# Tuning a nanobody against a YCII-related protein

The target is a bacterial YCII-related domain-containing protein.

Target sequence: MEYYILKYKPISTYLEERGKYRNEHLKLAEIAAEDGSLVLGGAMEDPADEALLVFRAESKEAVKSFAENDPYVQNGLIEKWEVRKWNVVIGSCFDG

Starting nanobody: EVQLVESGGGLVKPGGSLRLSCAASGFTFTPSYMFWFRQAPGKEREFVSAISSDGTTQYADSVKGRFTISRDNAKNSLYLQMNSLRAEDTAVYYCVTQETRGYTGERYWGQGTLVTVSS

This is the structural model for those sequences.
């Protein structure tokens, strides 16, 4: 198990347009949270121009698959996404 | 290089139909996500429709029931059948792919084709 960051760059009208896809997006995210792979997810504030999803997953491919199956990506709300491995060395949730 | 070339735009009266085509090259077409976007004068580009590699389709509410997206993987082509056209459908229509290279998804845009719906 390794840590990964999935970063989303949403379109400028994301908050106005996400409503009809939000339930299916949250169901996808909730499944990943329940199996322990999605640790934290959220959008930036003022403006909501970036979202970060922190994964603890068996592979980078699992995180890529989340992005590819996300109704936000599939419906054009995400201008760019990127998965990067994150070398976690310290944190209050990290018990060495 | 990714190339997307749209065609089929033109002038049509309200209630009419047009079929847009997009010829794609420079990437692996079959596994790609394909999109139609449009941009009306003075407005931001907006999502119209998407089709995944397995043929699953999605539509903006404003076009559901009137527009149909399709793809022909043998011809590397994307289509948009537009029926029951309205004045508010007037826009430049863009063929778009979100190409996955490694672990990044980025958009590549065609040059666009103008659709004018005028009473």
């Amino acid at each position: 198990m390794e840590y990964y960051i999935l970063k989303y760059k949403p379109i400028s009208t994301y908050l106005e347009e996400r409503g009809k896809y939000r339930n299916e997006h949250l169901k996808l995210a909730e499944i990943a949270a329940e199996d322990g792979s999605l640790v934290l997810g959220g959008a930036m504030e003022d403006p909501a121009d970036e979202a970060l999803l922190v994964f603890r997953a068996e592979s980078k491919e699992a995180v890529k698959s989340f992005a590819e199956n996300d109704p936000y990506v599939q419906n054009g709300l995400i201008e760019k996404w990127e998965v990067r491995k994150w070398n976690v060395v310290i944190g209050s949730c990290f018990d060495g | 290089e990714v190339q997307l070339v749209e065609s089929g735009g033109g002038l049509v009266k309200p209630g009419g139909s047009l079929r847009l085509s997009c010829a794609a090259s420079g990437f692996t077409f079959t596994p790609s996500y394909m999109f139609w976007f449009r941009q009306a004068p003075g407005k931001e580009r907006e999502f119209v429709s998407a089709i995944s590699s397995d043929g699953t389709t999605q539509y903006a509410d404003s076009v559901k029931g009137r527009f149909t997206i399709s793809r022909d993987n043998a011809k590397n082509s994307l289509y948009l059948q537009m029926n029951s056209l309205r004045a508010e459908d007037t826009a430049v229509y863009y063929c778009v792919t979100q190409e996955t290279r490694g672990y990044t998804g980025e958009r590549y845009w065609g040059q666009g084709t103008l659709v004018t719906v005028s009473s």

The site on the target combines a strand from Glu79 to Val83, helical stretches spanning Glu17 to Tyr21 and Lys60 to Asn75, and loop residues including Ile11, Gly76 and Ile78. Numbering is sequential along each chain and follows no antibody scheme. Everything said here about structure and binding comes from computational prediction, not measurement.

Each nanobody mutant is built on and compared with the reference, the best design so far, which is initially the starting nanobody.

## Q58L, T100Q and E106Y

Q: What do Q58L in CDR2 and T100Q and E106Y in CDR3 do together?

A: They are expected to reduce affinity sharply, so the reference stays. Gln58 only grazes target Asn75, but Thr100 rests on target Trp81 and Glu106 forms a salt bridge with target Lys80. Tyrosine cannot keep that charge pair, which may contribute, though the mutant has no reliable modelled pose to inspect.

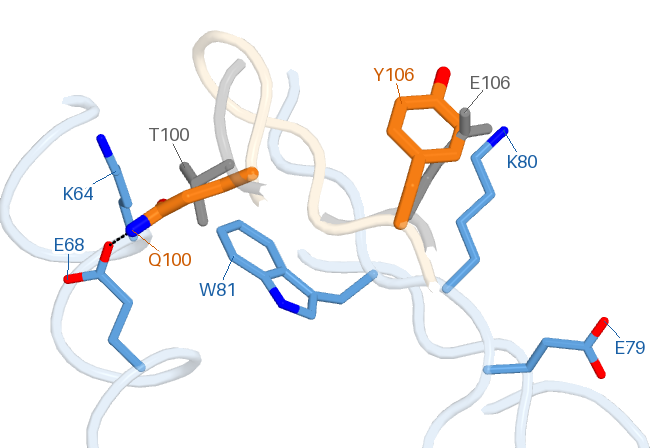
T100Q and E106Y near target Trp81 and Lys80, with old side chains gray, new ones orange and target residues blue. These views use one predicted model apiece and draw its polar contacts as dashes; a bond that most other predictions lack is treated as absent in the text.

## Y59W and T100R

Q: How does the binder fare with Y59W in CDR2 and T100R?

A: Predicted affinity falls steeply, and both are dropped. Tyr59 lightly touches target Lys20, while Thr100 lies against target Trp81. The mutant cannot be placed with confidence, but a long, positive arginine plausibly fits poorly near target Lys64.

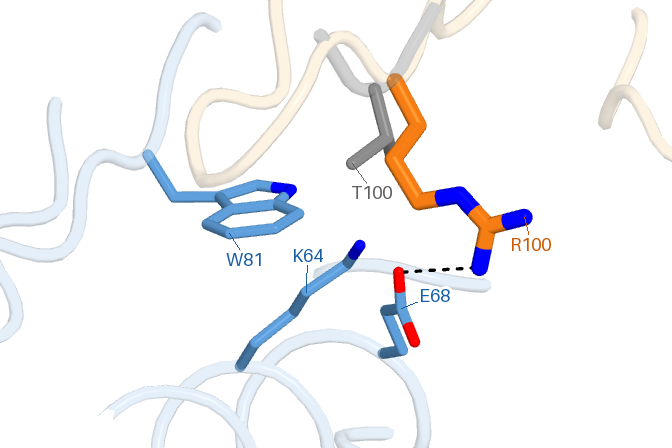
T100R beside target Lys64, Glu68 and Trp81.

## Y59K and Y103R

Q: What if two tyrosines become basic through Y59K and Y103R?

A: A large loss of affinity is expected, and the reference holds. In CDR3, Tyr103 lies along target Lys60, Glu61 and Lys64, hydrogen-bonds to that glutamate and pairs its backbone with target Val83. No dependable pose emerges. Repulsion is a possible cause, since both new charges replace residues next to target lysines.

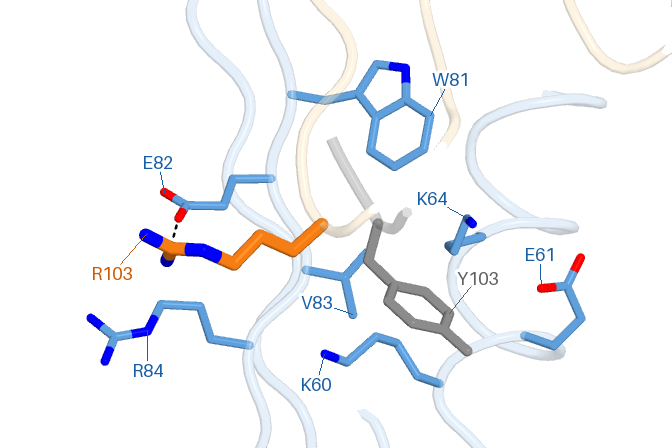
Y103R among target Lys60, Glu61, Lys64 and Val83.

## Y33Q, T104M and E106F

Q: What follows from Y33Q in CDR1 with T104M and E106F in CDR3?

A: The trio is expected to reduce affinity greatly and is discarded. Tyr33 contacts and hydrogen-bonds to target Gln74, while Thr104 and Glu106 both meet target Lys80. The new contacts are uncertain, but two hydrophobic replacements would deprive that lysine of polar neighbours, including its salt-bridge partner.

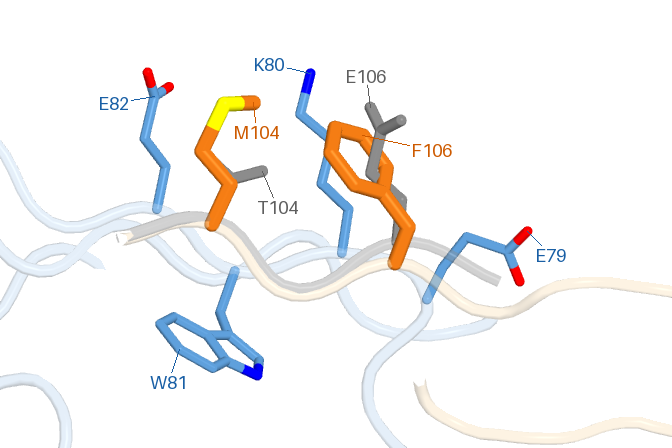
T104M and E106F along the target strand from Glu79 to Glu82.

## G102V and T104I

Q: How does CDR3 respond to G102V and T104I?

A: Much weaker binding is predicted, so neither is kept. The Gly102 backbone hydrogen-bonds to target Lys64, and Thr104 leans on target Lys80. Branched hydrophobic residues on both sides of binder Tyr103 might distort the loop, although there is no trustworthy pose to confirm this.

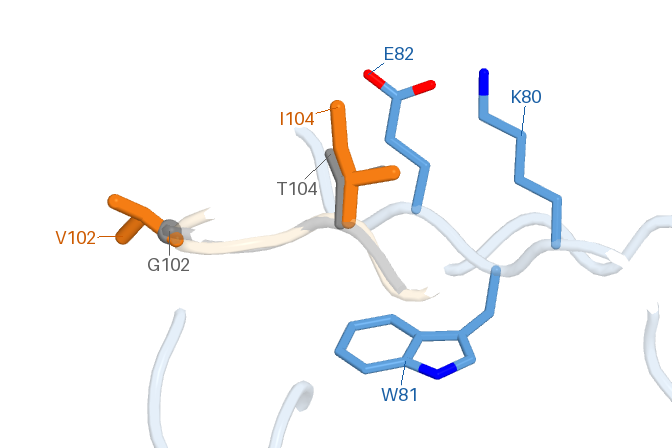
T104I and G102V with target Lys80, Trp81 and Glu82.

## Y33N and Q58N

Q: What happens when Y33N and Q58N introduce two asparagines?

A: The pair is expected to enhance affinity and becomes the reference. Asn33 gives up tyrosine's hydrogen bond and scarcely reaches target Gln74. However, where Gln58 only brushed target Asn75, Asn58 hydrogen-bonds to it and sits against target Tyr21. Binder Gln98 also gains a bond to the backbone of target Ile78. The shorter amide at 58 seems better positioned, though neither mutation is tested alone.

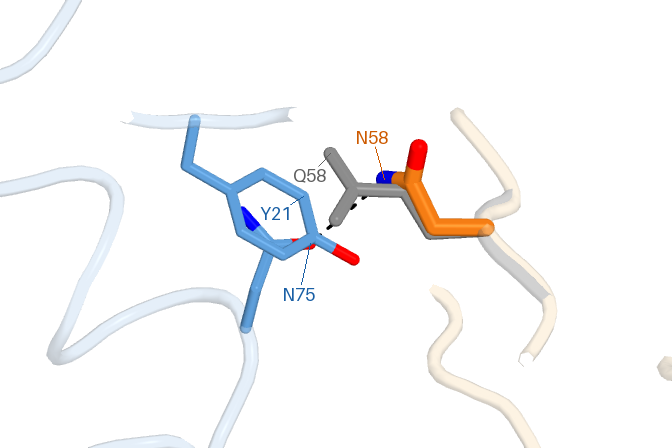
Q58N near target Tyr21 and Asn75, with the old binder laid onto the new pose.

## N33R, N58E and Q98E

Q: What comes of adding charges with N33R, N58E and Q98E?

A: This is expected to reduce affinity, and the reference is unchanged. Arg33 reaches target Gln74 and bonds to its backbone, but Glu58 loses the hold on target Tyr21 and Asn75. In CDR3, Glu98 loses glutamine's bonds to the backbone of target Ile78 and Glu79, probably because a carboxylate cannot donate hydrogen bonds. The salt bridge from binder Asp61 to target Lys20 also disappears.

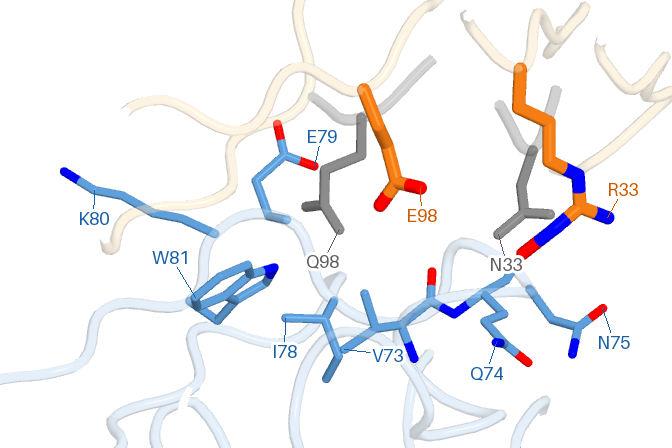
Q98E and N33R near target Val73, Gln74, Ile78 and Glu79.

## G105V and R107S

Q: What is the effect of G105V and R107S in CDR3?

A: Modelled affinity drops sharply, and the mutant is set aside. Gly105 pairs backbone to backbone with target Trp81. Arg107 bonds to the backbone of target Gly76 and Ile78 and lies against target Glu79. The mutant's placement is unresolved, but serine is probably too short to cover that patch.

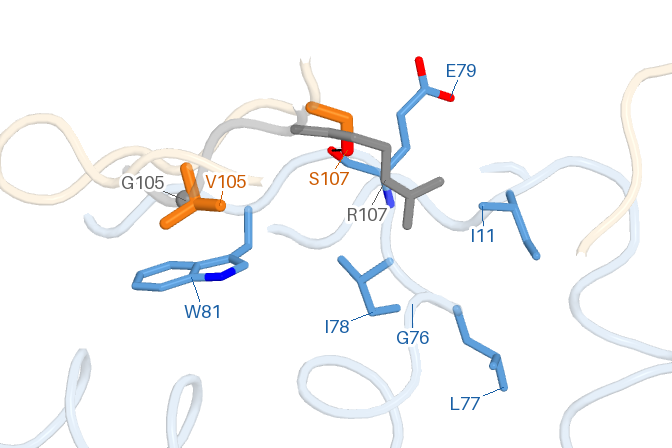
R107S and G105V with target Gly76, Ile78, Glu79 and Trp81.

## N58L and G105W

Q: How do the hydrophobic mutations N58L and G105W compare with the reference?

A: They are expected to reduce affinity substantially and are not retained. Leucine cannot reproduce the side-chain hydrogen bond from Asn58 to target Asn75, and a bulky indole at 105 may disturb backbone pairing with target Trp81. Both ideas are inferences, as no convincing complex is predicted.

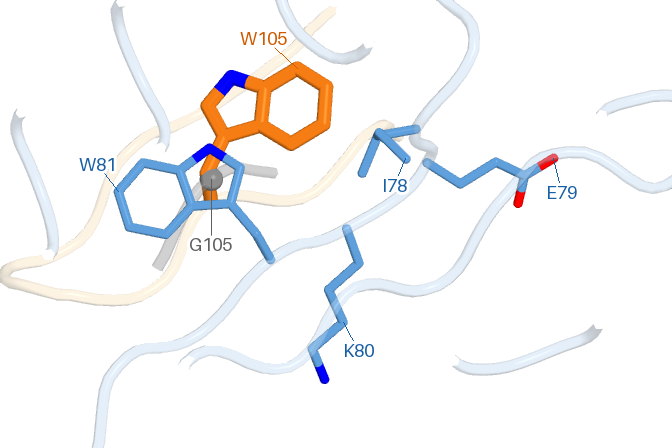
G105W beside target Ile78 through Trp81.

## F35W and T104H

Q: What do F35W in CDR1 and T104H bring?

A: Predicted affinity is far lower, so the reference stands. Trp35 keeps phenylalanine's contacts with target Gln74, Asn75 and Gly76 and adds a bond to the Gln74 backbone. His104 meets target Glu82, whereas threonine met target Lys80. Binder Gln98 and Thr100 also switch hydrogen-bond partners, the latter leaving target Glu68. These exchanges do not readily explain so large a loss.

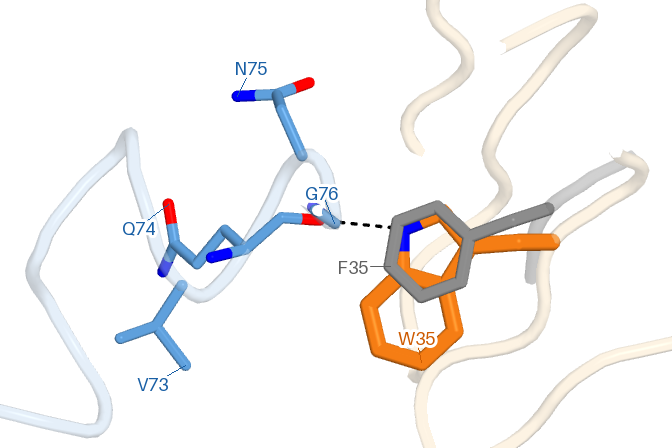
F35W against target Val73 through Gly76.

## Y103K and T104Q

Q: Where do the neighbouring mutations Y103K and T104Q lead?

A: A severe reduction in affinity is expected, and both are dropped. Lys103 replaces the ring lying on target Lys60 and Lys64 with another positive charge, while Gln104 lengthens the side chain beside target Lys80. Lost packing and repulsion are plausible causes, but the pose is too uncertain to tell.

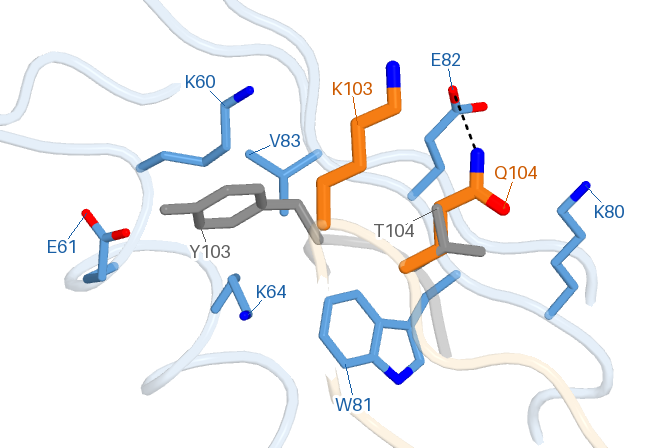
Y103K and T104Q near target Lys60, Glu61, Lys64 and Lys80.

## Y59A and Y103F

Q: What if Y59A removes a ring and Y103F a hydroxyl?

A: Affinity is expected to stay about the same, and the reference is retained. Ala59 keeps the hydrogen bond to target Lys20, which uses the binder's backbone. Phe103 loses the bond to target Glu61 but preserves the packing and the backbone pairing with target Val83. The ring at 103 thus appears to matter more than its hydroxyl.

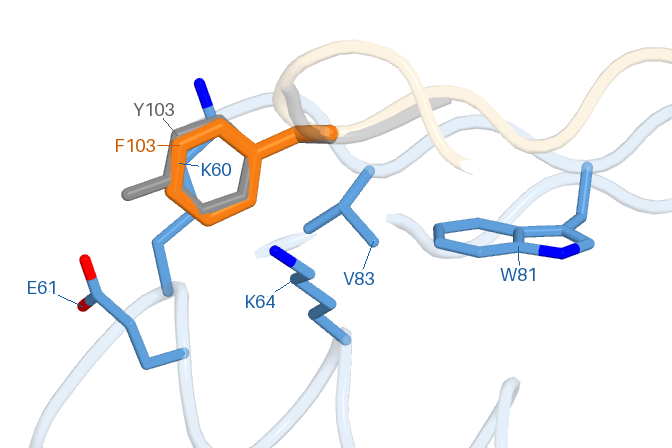
Y103F with target Lys60, Glu61, Lys64 and Val83.

## A50T and N58S

Q: How does CDR2 take A50T and N58S?

A: Little change in affinity is predicted, and neither is carried forward. Thr50, like alanine, only skims the target near Asn75. Ser58 trades asparagine's contacts for a hydrogen bond to target Tyr21, suggesting that another short polar side chain can serve here.

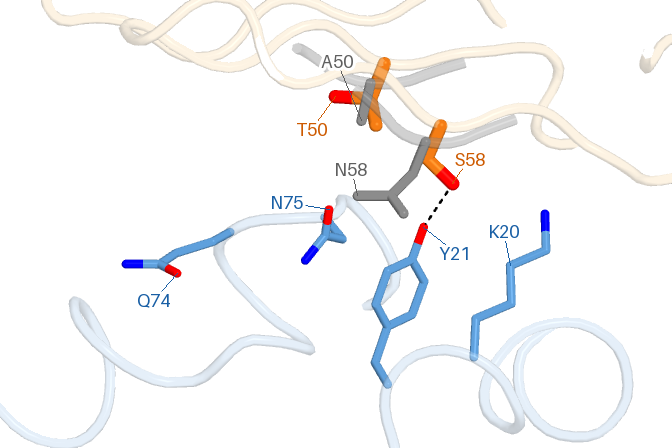
N58S and A50T near target Tyr21, Gln74 and Asn75.

## N33H and T100M

Q: What results from enlarging two side chains with N33H and T100M?

A: The pair is expected to reduce affinity and is left behind. His33 makes fuller contact with target Gln74. Met100 still touches target Trp81 but, lacking threonine's hydroxyl, merely rests against target Glu68 without a hydrogen bond. Binder Thr104 also leaves target Lys80. These losses may outweigh the gain at 33.

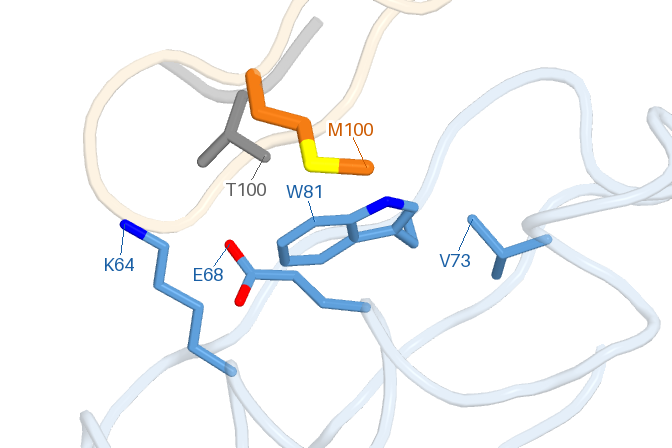
T100M among target Lys64, Glu68, Val73 and Trp81.

## Y103E and T104N

Q: How does an acidic residue fare when Y103E accompanies T104N?

A: Computed affinity falls a long way, and the reference remains. Glutamate might complement target Lys60 and Lys64, but it removes the ring covering them and could repel target Glu61. Asn104 also alters the neighbour of target Lys80. With no reliable pose, the new contacts are unknown.

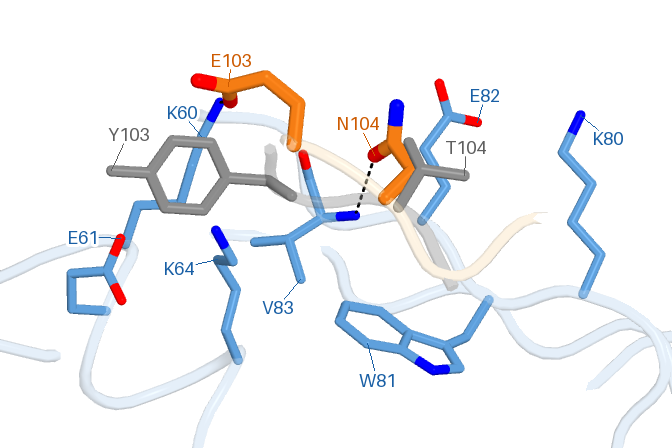
Y103E and T104N beside target Lys60, Glu61, Lys64 and Lys80.

## G102D and G105M

Q: What happens when G102D and G105M give two glycines side chains?

A: Expected affinity is essentially unchanged, so the glycines stay. Asp102 loses the backbone bond to target Lys64, and binder Thr100 loses its bond to target Glu68. Perhaps in compensation, Met105 settles against target Ile78, Lys80 and Trp81 while keeping its backbone pairing. Glycine is apparently not essential at either position, and flexible methionine may fit where valine or tryptophan would not.

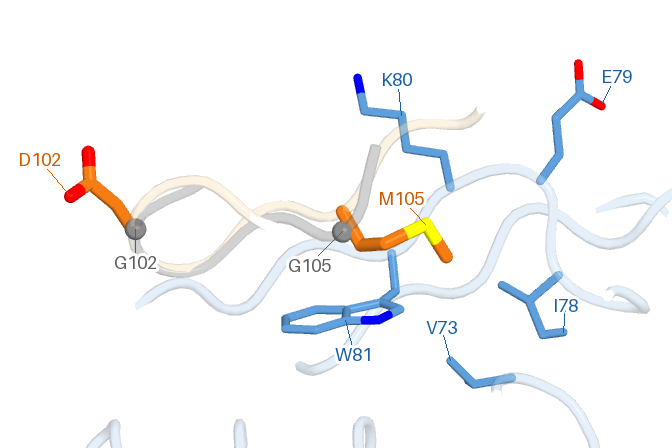
G105M and G102D with target Ile78, Lys80 and Trp81.

## Q98L, G105W and R107Y

Q: What do Q98L, G105W and R107Y do in combination?

A: They are expected to reduce affinity drastically, and none is kept. All three positions normally hydrogen-bond to the target backbone between Gly76 and Trp81. Leucine removes an amide, and two large rings may crowd that stretch, although no credible pose shows which change matters.

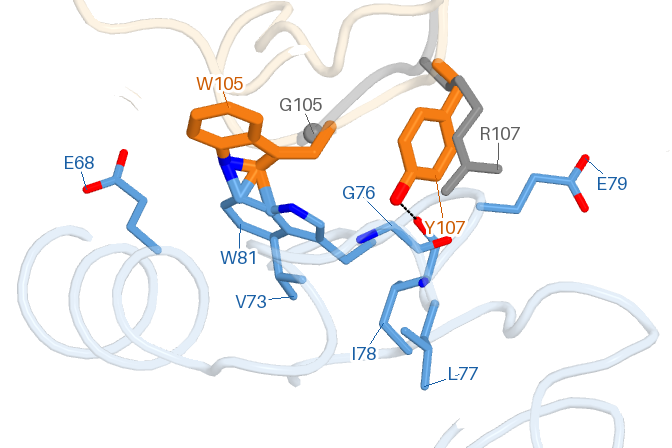
R107Y and G105W near target Gly76, Ile78, Glu79 and Trp81.

## E99Q and Y103F

Q: What does Y103F do when paired with E99Q in CDR3?

A: Enhanced affinity is expected, making this mutant the reference. Residue 99 has no lasting target contact before or after. Phe103 keeps its packing without the bond to target Glu61, and binder Glu106 loses its salt bridge to target Lys80. The contacts do not explain the gain. Since Y103F was neutral alongside Y59A, an indirect effect of E99Q on charge or loop shape is possible.

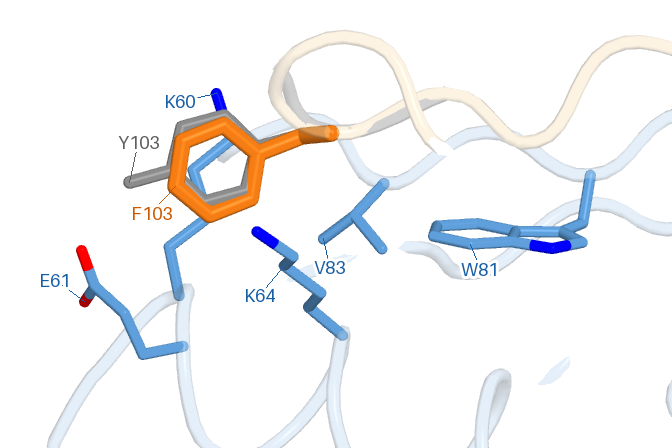
Y103F beside target Lys60, Glu61, Lys64 and Val83.

## N33F, F103Y and R107L

Q: How does the binder respond to N33F, F103Y and R107L?

A: The three are expected to enhance affinity, and all enter the reference. Phe33 offers a broader face to target Gln74, which Asn33 also contacted, and Tyr103 restores the bond to target Glu61. Leu107 gives up arginine's hydrogen bonds but nestles against target Gly76, Ile78 and Glu79, pairing its backbone with the last. Binder Asn58 loses contact with target Tyr21, while binder Gln98 gains packing against target Val73. Longer pairing along the strand may help, but no mutation can be credited alone.

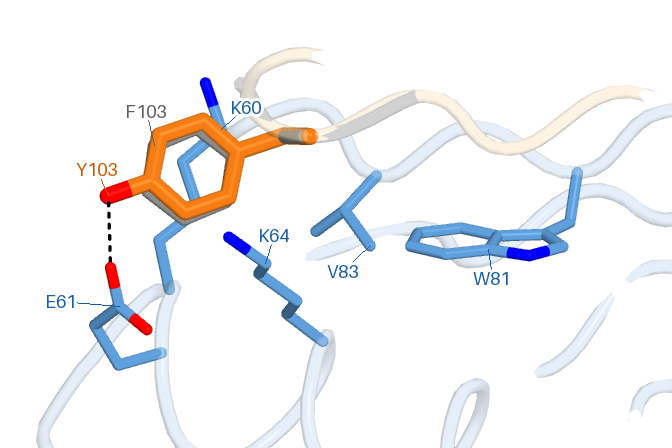
F103Y with target Lys60, Glu61, Lys64 and Val83.

## The resulting design

The best design carries Y33F, Q58N, E99Q and R107L relative to the start. Together they are expected to enhance affinity greatly, and the interface is modelled with confidence.

Final sequence: EVQLVESGGGLVKPGGSLRLSCAASGFTFTPSFMFWFRQAPGKEREFVSAISSDGTTNYADSVKGRFTISRDNAKNSLYLQMNSLRAEDTAVYYCVTQQTRGYTGELYWGQGTLVTVSS

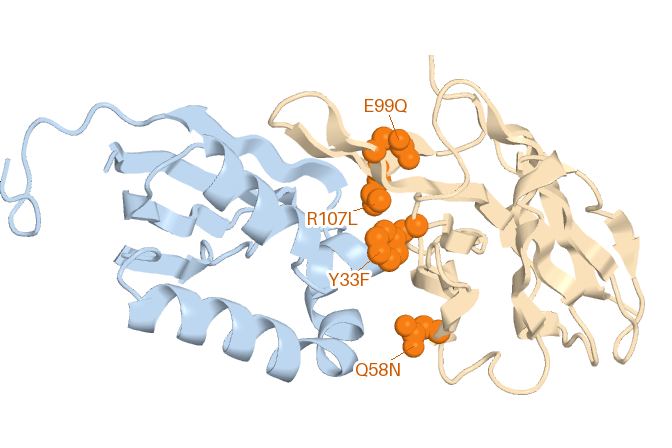
The whole final complex, with the target pale blue, the binder pale orange and side chains that differ from the start as orange spheres.

## What this target wants from a binder

The predictions favor a CDR3 that runs along the target strand, with the backbones of binder residues 103, 105 and 107 bonded to target Val83, Trp81 and Glu79. They prefer tyrosine or phenylalanine at 103, against target Lys60 and Lys64. Position 105 accepts glycine or methionine, and 107 suits leucine or arginine. The favored designs retain binder Gln98, Thr100 for target Glu68 and Trp81, and Thr104 and Glu106 for target Lys80, whose salt bridge is present again in the final model.

Outside CDR3, the best model places binder Phe33 and Phe35 over the target's Gln74 region and a short polar residue at 58 near target Asn75. Binder position 59 contributes through its backbone, and neutral glutamine may be preferable at 99.

The predictions disfavor designs with a charge at binder position 103, longer side chains at 100, replacements for Thr104 or Gln98, aromatics at 106, valine or tryptophan at 105, or tryptophan at 35. Because these mutations all come in combinations, each is a reason for caution and none is an isolated effect.